The target was a bacterial MOSC domain protein.

Target sequence: MPQVARLTVYPIKSLDGIPLSEVRLTAGGTLEGDRRYALVDAEGKRVNGKRHAAVHRLRARFDPQLGQVQLWGDGKAAQFDLQQQRDALQTWLSDWFGFPVQLLEEPLRGFPDDPYADGPTLISTATLETVAGWFPNLTLEAVRQRFRMNIELSDCSAFWEDRLFARADQGVRFRIGEVELLGLNPCARCVVPSRDPLSGEAYPGFQKHFVAQRQKTLPPWAEASRFDHFYRLGINTWIPRTETGKHLRVGDPVEILGVEPLSLYPELSRIPG

Starting minibinder sequence: MKPKLNNEQFLKMLDLVEEFYKKNSPDVELDEDEVKEMYKKVYPDASDDFIDDLYKHVSDQVDDMAQEMKDVYR

Predicted complex (target, then binder):
């Protein structure tokens, strides 16, 4: 019987996360505090670990109430109130990166990668352990940090979460404690997992080796049609807005409820052409 | 209908992007013309319109490949 082992939110997109014992669902269908803030340059382009390797050398620590952030890297350190000291925080980050940086805020929806599949991402500890075994010298903790998931499950076999998607026109309804979610698809991964979470240094051949191992280990319950290519790990979800204000908690049991056509959820329809 | 790469094409693109960065400085960007030439190698019978659509919808995957190779050869 799978259960929630860890919940992690990433208050400033691309920076370090904070583990929480419980988290509330926002009216935007997200975990409260998850990607609430993002960093942009003077041209409005994202400052992230994908385009800016320096992001990997920047550490962030948040209090559980998500009001304060400690930042350090390259021998520099500071602490800021996220609401009261935004100008000072932006100045410090601009100095640290060497170019103007602004902090943007979206309190309810945050800054998800996909504005239509904007729920928390999900993986199991057994999957992370299996992936760590694919790469010499990667620990479970290193792999966990590389993939940056929100919900981590225990008490299940590797790739158990590949049960949480079906064909492209379907979703898998499931429940975590009191919260109902829809599993949508296996997450396509970017370059960030190939980089050391502390230094940003490459793991040579990461994508190619990952693809070979993922294909070789695809479980029989995973809907194969969702794997046009195999650089995919973890599950994208969507939370019905009826779930607003409910909580996810470490220890919550996970139960699959069934497969449903996505046509039942018009909020998930992509904008036509 | 969005065009996409299958797994064989994805792997071939990884090889093509690596070959590019073996010959070029990691400071050189893969421009649109370079990426489209690579797409023609994995879709050799595709029309120019299909290649243009592929570039429009798939460029993030190729950018991720390019960033990995830049990291390796830097």
């Amino acid at each position: 019987m799978p259960q929630v082992a860890r919940l992690t939110v990433y208050p400033i997109k691309s920076l370090d996360g904070i583990p929480l014992s419980e988290v509330r669902l926002t009216a935007g269908g997200t975990l409260e505090g998850d990607r609430r803030y993002a960093l942009v340059d003077a041209e409005g382009k994202r400052v992230n670990g994908k385009r800016h390797a320096a992001v990997h050398r920047l550490r962030a620590r948040f209090d559980p109430q998500l009001g304060q952030v400690q930042l350090w890297g390259d021998g520099k350190a500071a602490q800021f109130d996220l609401q009261q000291q935004r100008d000072a925080l932006q100045t410090w980050l601009s100095d640290w990166f060497g170019f103007p940086v602004q902090l943007l805020e979206e309190p309810l929806r945050g800054f998800p990668d996909d504005p239509y599949a904007d729920g928390p991402t999900l993986i199991s500890t057994a999957t992370l352990e299996t992936v760590a075994g694919w790469f010499p010298n990667l620990t479970l903790e290193a792999v966990r940090q590389r993939f940056r998931m929100n919900i981590e499950l225990s008490d299940c076999s590797a790739f158990w979460e590949d049960r949480l998607f079906a064909r492209a026109d379907q979703g898998v309804r499931f429940r975590i404690g009191e919260v109902e979610l829809l599993g949508l698809n296996p997450c396509a991964r970017c370059v960030v997992p190939s980089r050391d979470p502390l230094s940003g240094e490459a793991y040579p051949g990461f994508q190619k080796h990952f693809v070979a191992q993922r294909q070789k280990t695809l479980p029989p319950w995973a809907e194969a049609s969702r794997f046009d290519h195999f650089y995919r790990l973890g599950i994208n979800t969507w939370i019905p807005r009826t779930e607003t204000g409910k909580h996810l908690r470490v220890g919550d049991p996970v139960e699959i409820l069934g497969v449903e056509p996505l046509s039942l959820y018009p909020e998930l329809s992509r904008i036509p052409g | 209908m969005k065009p996409k790469l299958n797994n064989e094409q994805f792997l071939k693109m990884l090889d093509l992007v690596e070959e590019f960065y073996k010959k070029n400085s990691p400071d050189v960007e893969l421009d649109e013309d370079e990426v489209k030439e690579m797409y023609k190698k994995v879709y050799p019978d595709a029309s120019d319109d299909f290649i243009d659509d592929l570039y429009k919808h798939v460029s993030d995957q190729v950018d991720d490949m390019a960033q990995e190779m830049k990291d390796v050869y830097r």

All structures and binding outcomes described here were predicted by computation, and none was measured in an experiment.

## Trial 1: Leu14 to Phe

Leu14, in the binder's first helix, lay against the target's Gln207 and Lys208 and was swapped for Phe. The variant was predicted to have higher affinity than the starting design and became the best design so far.

Phe14 kept those contacts and also reached the target's Val211, suggesting that the larger ring covered this helical surface better. Elsewhere, binder Glu68 gained a hydrogen bond to the backbone of target Gly205, while binder Asn7 lost its bonds to the target backbone.

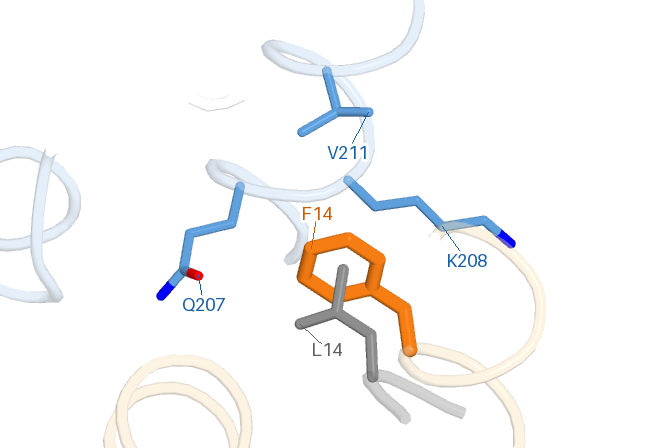
Leu14 to Phe, with the old side chain in gray, the new one in orange, and target residues Gln207, Lys208 and Val211 in blue. The close-ups each come from a single predicted structure, whose polar contacts are dashed; a bond that most other predictions lack is treated as absent in the text.

## Trial 2: Glu68 to Arg

Glu68, in the binder's third helix, was changed to Arg. The glutamate had touched the target's Ser194 and hydrogen-bonded to the backbone of Gly205, Phe206 and Gln207, as well as to the Gln207 side chain. Upon this swap, the complex was predicted to form far less readily, so Glu68 stayed.

The variant could not be placed reliably on the target. A carboxylate suits the exposed backbone NH groups at the start of a helix, and arginine, a positively charged hydrogen-bond donor, probably could not fill that role.

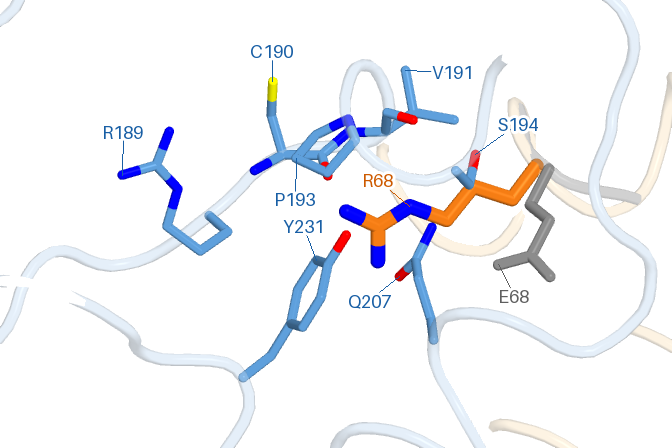
Glu68 to Arg, laid onto the earlier design's pose, with target residues including Arg189, Val191, Ser194 and Gln207.

## Trial 3: Asp63 to Glu

Asp63, in the binder's third helix, only grazed the target's Lys50 and was lengthened to Glu. The swap left the modelled stability of the complex about unchanged and was not kept.

Glu63 had no consistent contact with the target. With either acid, this position seemed to contribute little to the interface.

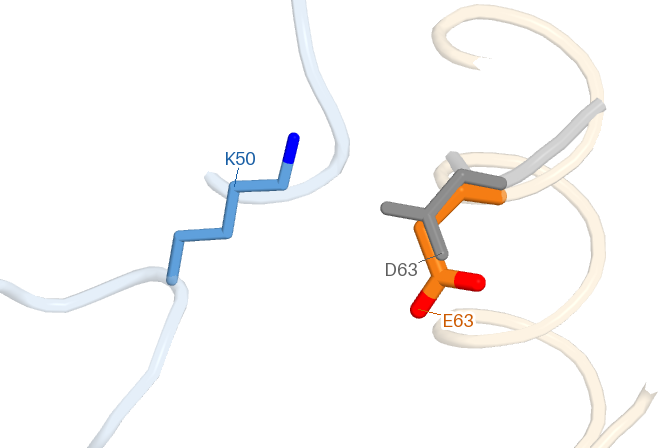
Asp63 to Glu, shown with target Lys50.

## Trial 4: Leu5 to Trp

Leu5, in the loop before the binder's first helix, brushed the target's Asp228 and was replaced with Trp. In summary, the prediction was a large setback, and Leu5 was retained.

Trp5 made only glancing contact with target Asp228 and His229. Binder Leu11 gained contact with target Lys208, but binder Phe14 lost target Val211. The bulky ring may have shifted the first helix without finding useful packing of its own.

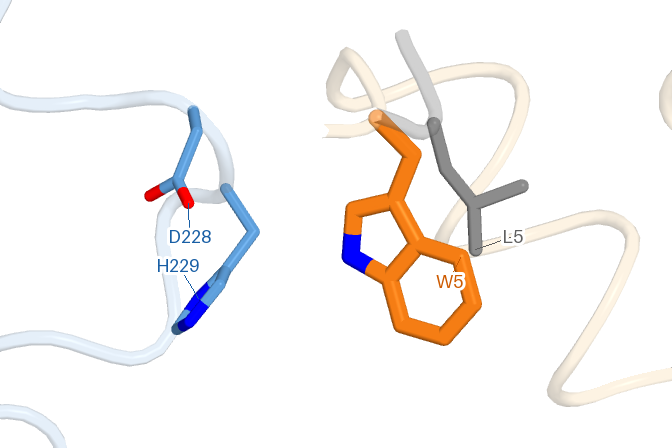
Leu5 to Trp, shown with target Asp228 and His229.

## Trial 5: Lys4 to Arg and Leu5 to Arg

The binder's loop residues Lys4 and Leu5, both in marginal contact with target Asp228, were each swapped for Arg. This variant was predicted to have lower affinity than the best design so far and was set aside.

Arg4 found no lasting contact, and Arg5 only skimmed target Asp228 and His229. Binder Asn7 gained hydrogen bonds to the target backbone, but the binder's Phe14 and Glu68 lost their packing against target Val211 and Ser194, respectively. Those losses may have outweighed the gains, though neither swap could be blamed individually.

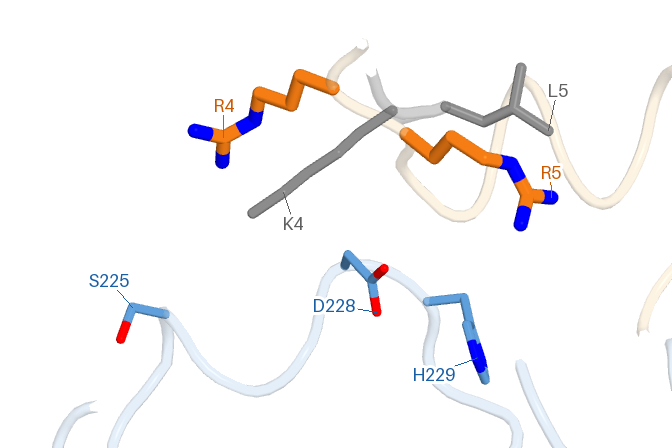
Lys4 to Arg and Leu5 to Arg, shown with target Ser225, Asp228 and His229.

## Trial 6: Glu68 to Met

Binder Glu68, which hydrogen-bonded to the target backbone from Gly205 to Gln207, was changed to Met. With this swap, the complex was expected to form much less readily, and the design was not carried forward.

No dependable binding arrangement emerged. Methionine has roughly the reach of glutamate but lacks its carboxylate, which suggested that filling the space could not replace the hydrogen bonds.

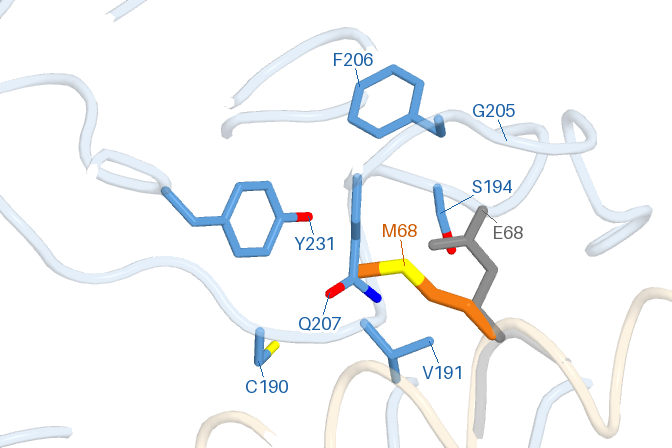
Glu68 to Met, laid onto the earlier design's pose, with target residues including Ser194, Gly205, Phe206 and Gln207.

## Trial 7: Phe14 to Thr and Asp15 to Asn

In the binder's first helix, Phe14 became Thr and Asp15 became Asn. Phe14 had rested on the target's Gln207, Lys208 and Val211, and Asp15 had formed a salt bridge with Lys208. The computed outcome was a strongly destabilized complex, and neither swap was kept.

The variant's position on the target was uncertain. Threonine offers much less nonpolar surface than phenylalanine, and asparagine lacks the charge of aspartate, so either loss, or both, could have been responsible.

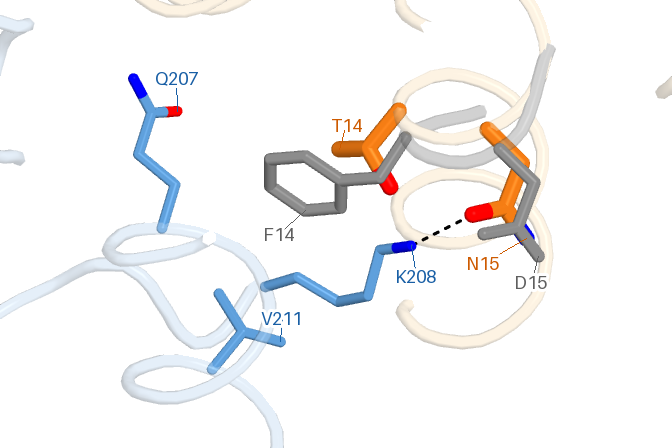
Phe14 to Thr and Asp15 to Asn, shown with target Gln207, Lys208 and Val211.

## Trial 8: Phe10 to Lys and Leu11 to Gln

The binder's Phe10 was swapped for Lys and its Leu11 for Gln. Both first-helix residues had sat against the target's Val211, and Phe10 also against His229. Overall, the pair was a major predicted setback and was dropped.

Modelling gave no trustworthy placement for this variant. Polar side chains probably removed the hydrophobic cover over Val211, although the trial did not separate the two swaps.

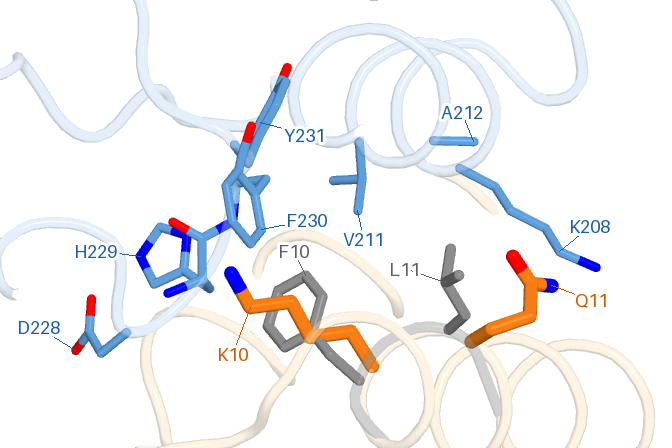
Phe10 to Lys and Leu11 to Gln, laid onto the earlier design's pose, with target residues including Lys208, Val211 and His229.

## Trial 9: Asp64 to Phe

Asp64, in the binder's third helix, was replaced with Phe. It had formed a salt bridge with the target's Lys50, touched Cys190 and hydrogen-bonded to the backbone of Val191, while its own backbone bonded to Gln207. The swap was predicted to enhance affinity, and this variant became the best design so far.

Phe64 gave up the Lys50 and Val191 bonds, kept the Cys190 and Gln207 interactions, and lay against target Arg189. Aromatic rings pack well along arginine side chains, and that packing apparently more than repaid the lost polar contacts.

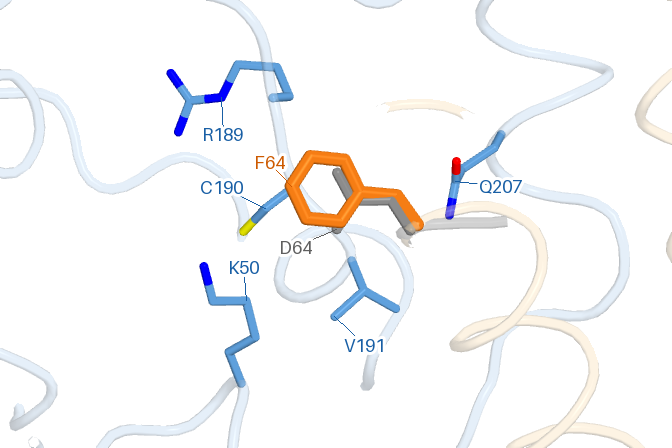
Asp64 to Phe, shown with target Lys50, Arg189, Cys190, Val191 and Gln207.

## Trial 10: Asp15 to Glu

Binder Asp15, the salt-bridge partner of target Lys208, was lengthened to Glu. Upon this change, the modelled complex formed far less readily, so Asp15 remained.

Glu15 was left with only faint contact to Lys208, although binder Phe64 gained contact with target Val191. Since the charge was unchanged, the extra methylene probably put the carboxylate out of position for the salt bridge.

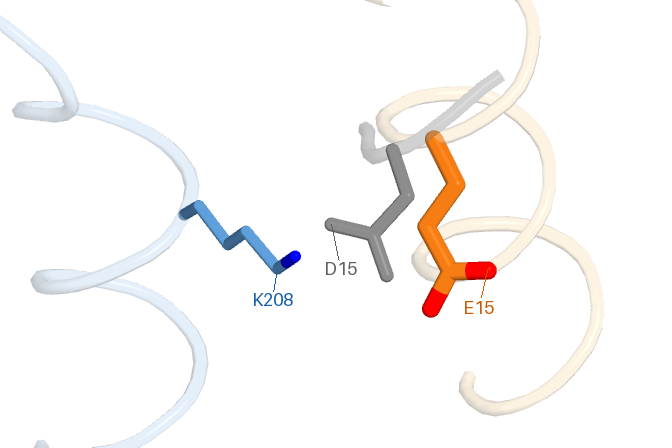
Asp15 to Glu, shown with target Lys208.

## Trial 11: Asn7 to Gly and Met65 to Gln

Asn7, in the binder's first helix, became Gly, and Met65, in the third, became Gln. Asn7 had hydrogen-bonded to the target's Gln215 and nestled against Phe230, whereas Met65 had scarcely reached Gln207. The outcome was a large predicted loss of complex stability, and both swaps were discarded.

Gly7 retained only a light touch on Gln215, and Gln65 stayed at the fringe of Gln207. Losing the Asn7 contacts was a plausible cause, as was glycine's tendency to weaken helices, but a contribution from Gln65 could not be excluded.

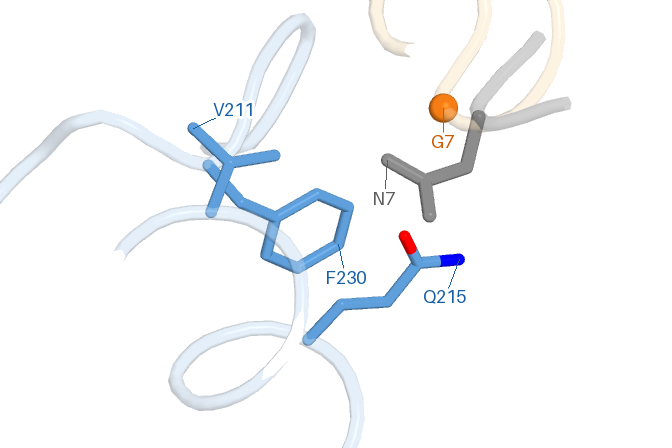
Asn7 to Gly, shown with target Val211, Gln215 and Phe230.

## Trial 12: Lys4 to Arg and Val58 to Gln

Lys4, in the binder's opening loop, was swapped for Arg, and Val58, in its third helix, for Gln. Neither had a persistent target contact in the best design so far. Taken together, the swaps were a predicted improvement, and both were carried forward.

Arg4 hydrogen-bonded to the backbone of target Ser225 and leaned on Asp228, while Gln58 hydrogen-bonded to the Asp228 backbone. These long hydrogen-bond donors likely helped secure the target loop. Arg4 had also appeared in trial 5, with a different partner and background, so neither trial isolated its effect.

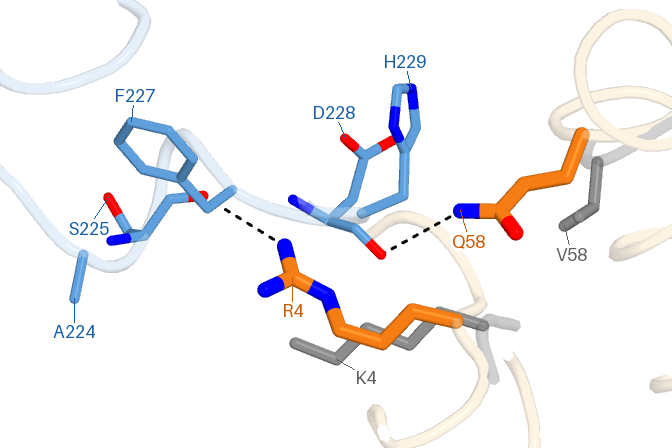
Lys4 to Arg and Val58 to Gln, shown with target Ala224, Ser225, Phe227, Asp228 and His229.

## Trial 13: Asp15 to Val

Binder Asp15, still paired with target Lys208, was changed to Val. The variant was predicted to have much lower affinity and was not kept.

It had no convincing placement on the target. Valine cannot form a salt bridge, and together with the Glu result, this suggested that the position needed a negative charge at aspartate's particular reach.

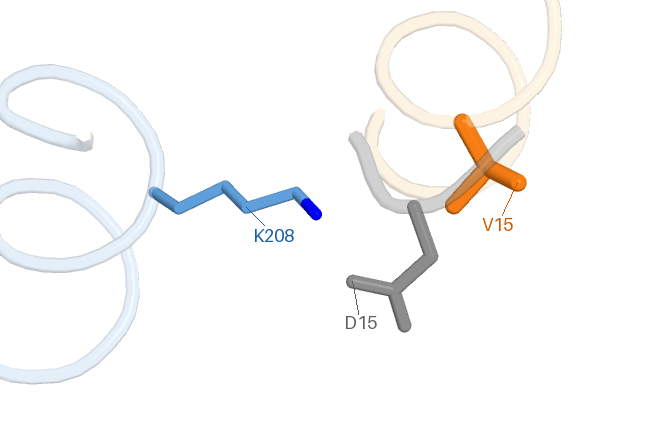
Asp15 to Val, shown with target Lys208.

## Trial 14: Phe10 to Arg

Binder Phe10, which rested against the target's Val211 and His229, was replaced with Arg. After this swap, the complex was computed to form far less readily, and Phe10 stayed.

Arg10 still contacted His229 but no longer reached Val211. A flexible, charged side chain was probably a poor substitute for the ring on this nonpolar spot, consistent with trial 8, which had included Lys here.

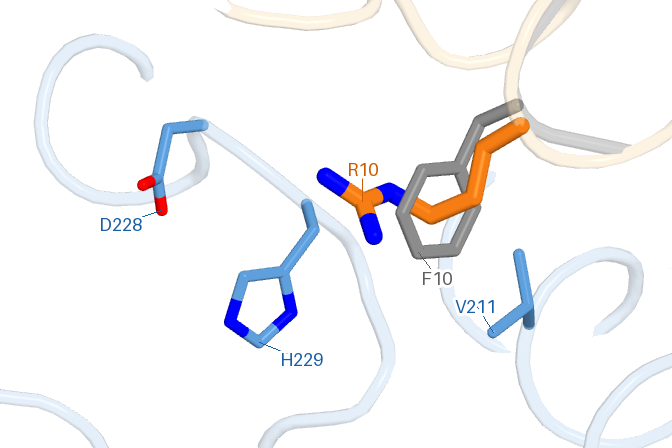
Phe10 to Arg, shown with target Val211, Asp228 and His229.

## Trial 15: Glu68 to Asp

Binder Glu68, with its hydrogen bonds to target Gly205, Phe206 and Gln207, was shortened to Asp. The predicted outcome was a greatly destabilized complex, so the swap was rejected.

Asp68 hydrogen-bonded to target Ser194 and touched Gln207, but made none of glutamate's hydrogen bonds. It apparently fell short of the backbone at the start of the target helix. Alongside Arg and Met, this implied that both the carboxylate and its reach mattered.

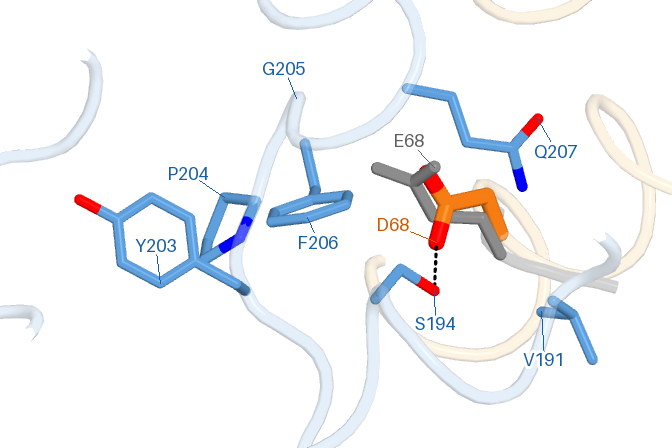
Glu68 to Asp, shown with target residues including Ser194, Gly205, Phe206 and Gln207.

## The final design

The best design overall came from trial 12 and carried Lys4 to Arg, Leu14 to Phe, Val58 to Gln and Asp64 to Phe. It was predicted to bind far better than the starting design, and its interface was modelled with confidence.

Final sequence: MKPRLNNEQFLKMFDLVEEFYKKNSPDVELDEDEVKEMYKKVYPDASDDFIDDLYKHQSDQVDFMAQEMKDVYR

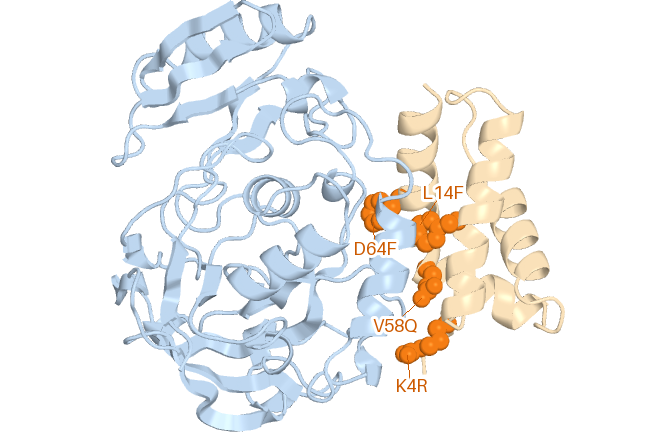
The whole final complex, with the target in pale blue, the binder in pale orange and the side chains that differ from the start as orange spheres.

## What the predictions favored

On the binder's first helix, the predictions favored hydrophobic cover for target Val211, supplied by Phe10, Leu11 and Phe14, beside a short acid, Asp15, for target Lys208. Binder Asn7 added a hydrogen bond to target Gln215, although neither it nor Leu11 was tested alone.

On the third helix, they favored Glu68 for the target backbone from Gly205 to Gln207, and an aromatic ring at position 64 for target Arg189 and Cys190. The donors Arg4 and Gln58 were favored as a pair, engaging the target backbone at Ser225 and Asp228. Binder Gln61 and Asp71 bonded to target His229 and Arg195, respectively, but were never varied.

The predictions argued against changing the length or charge of Asp15 or Glu68, replacing the first helix's hydrophobic contacts with polar or charged side chains, and putting a bulky Trp at position 5.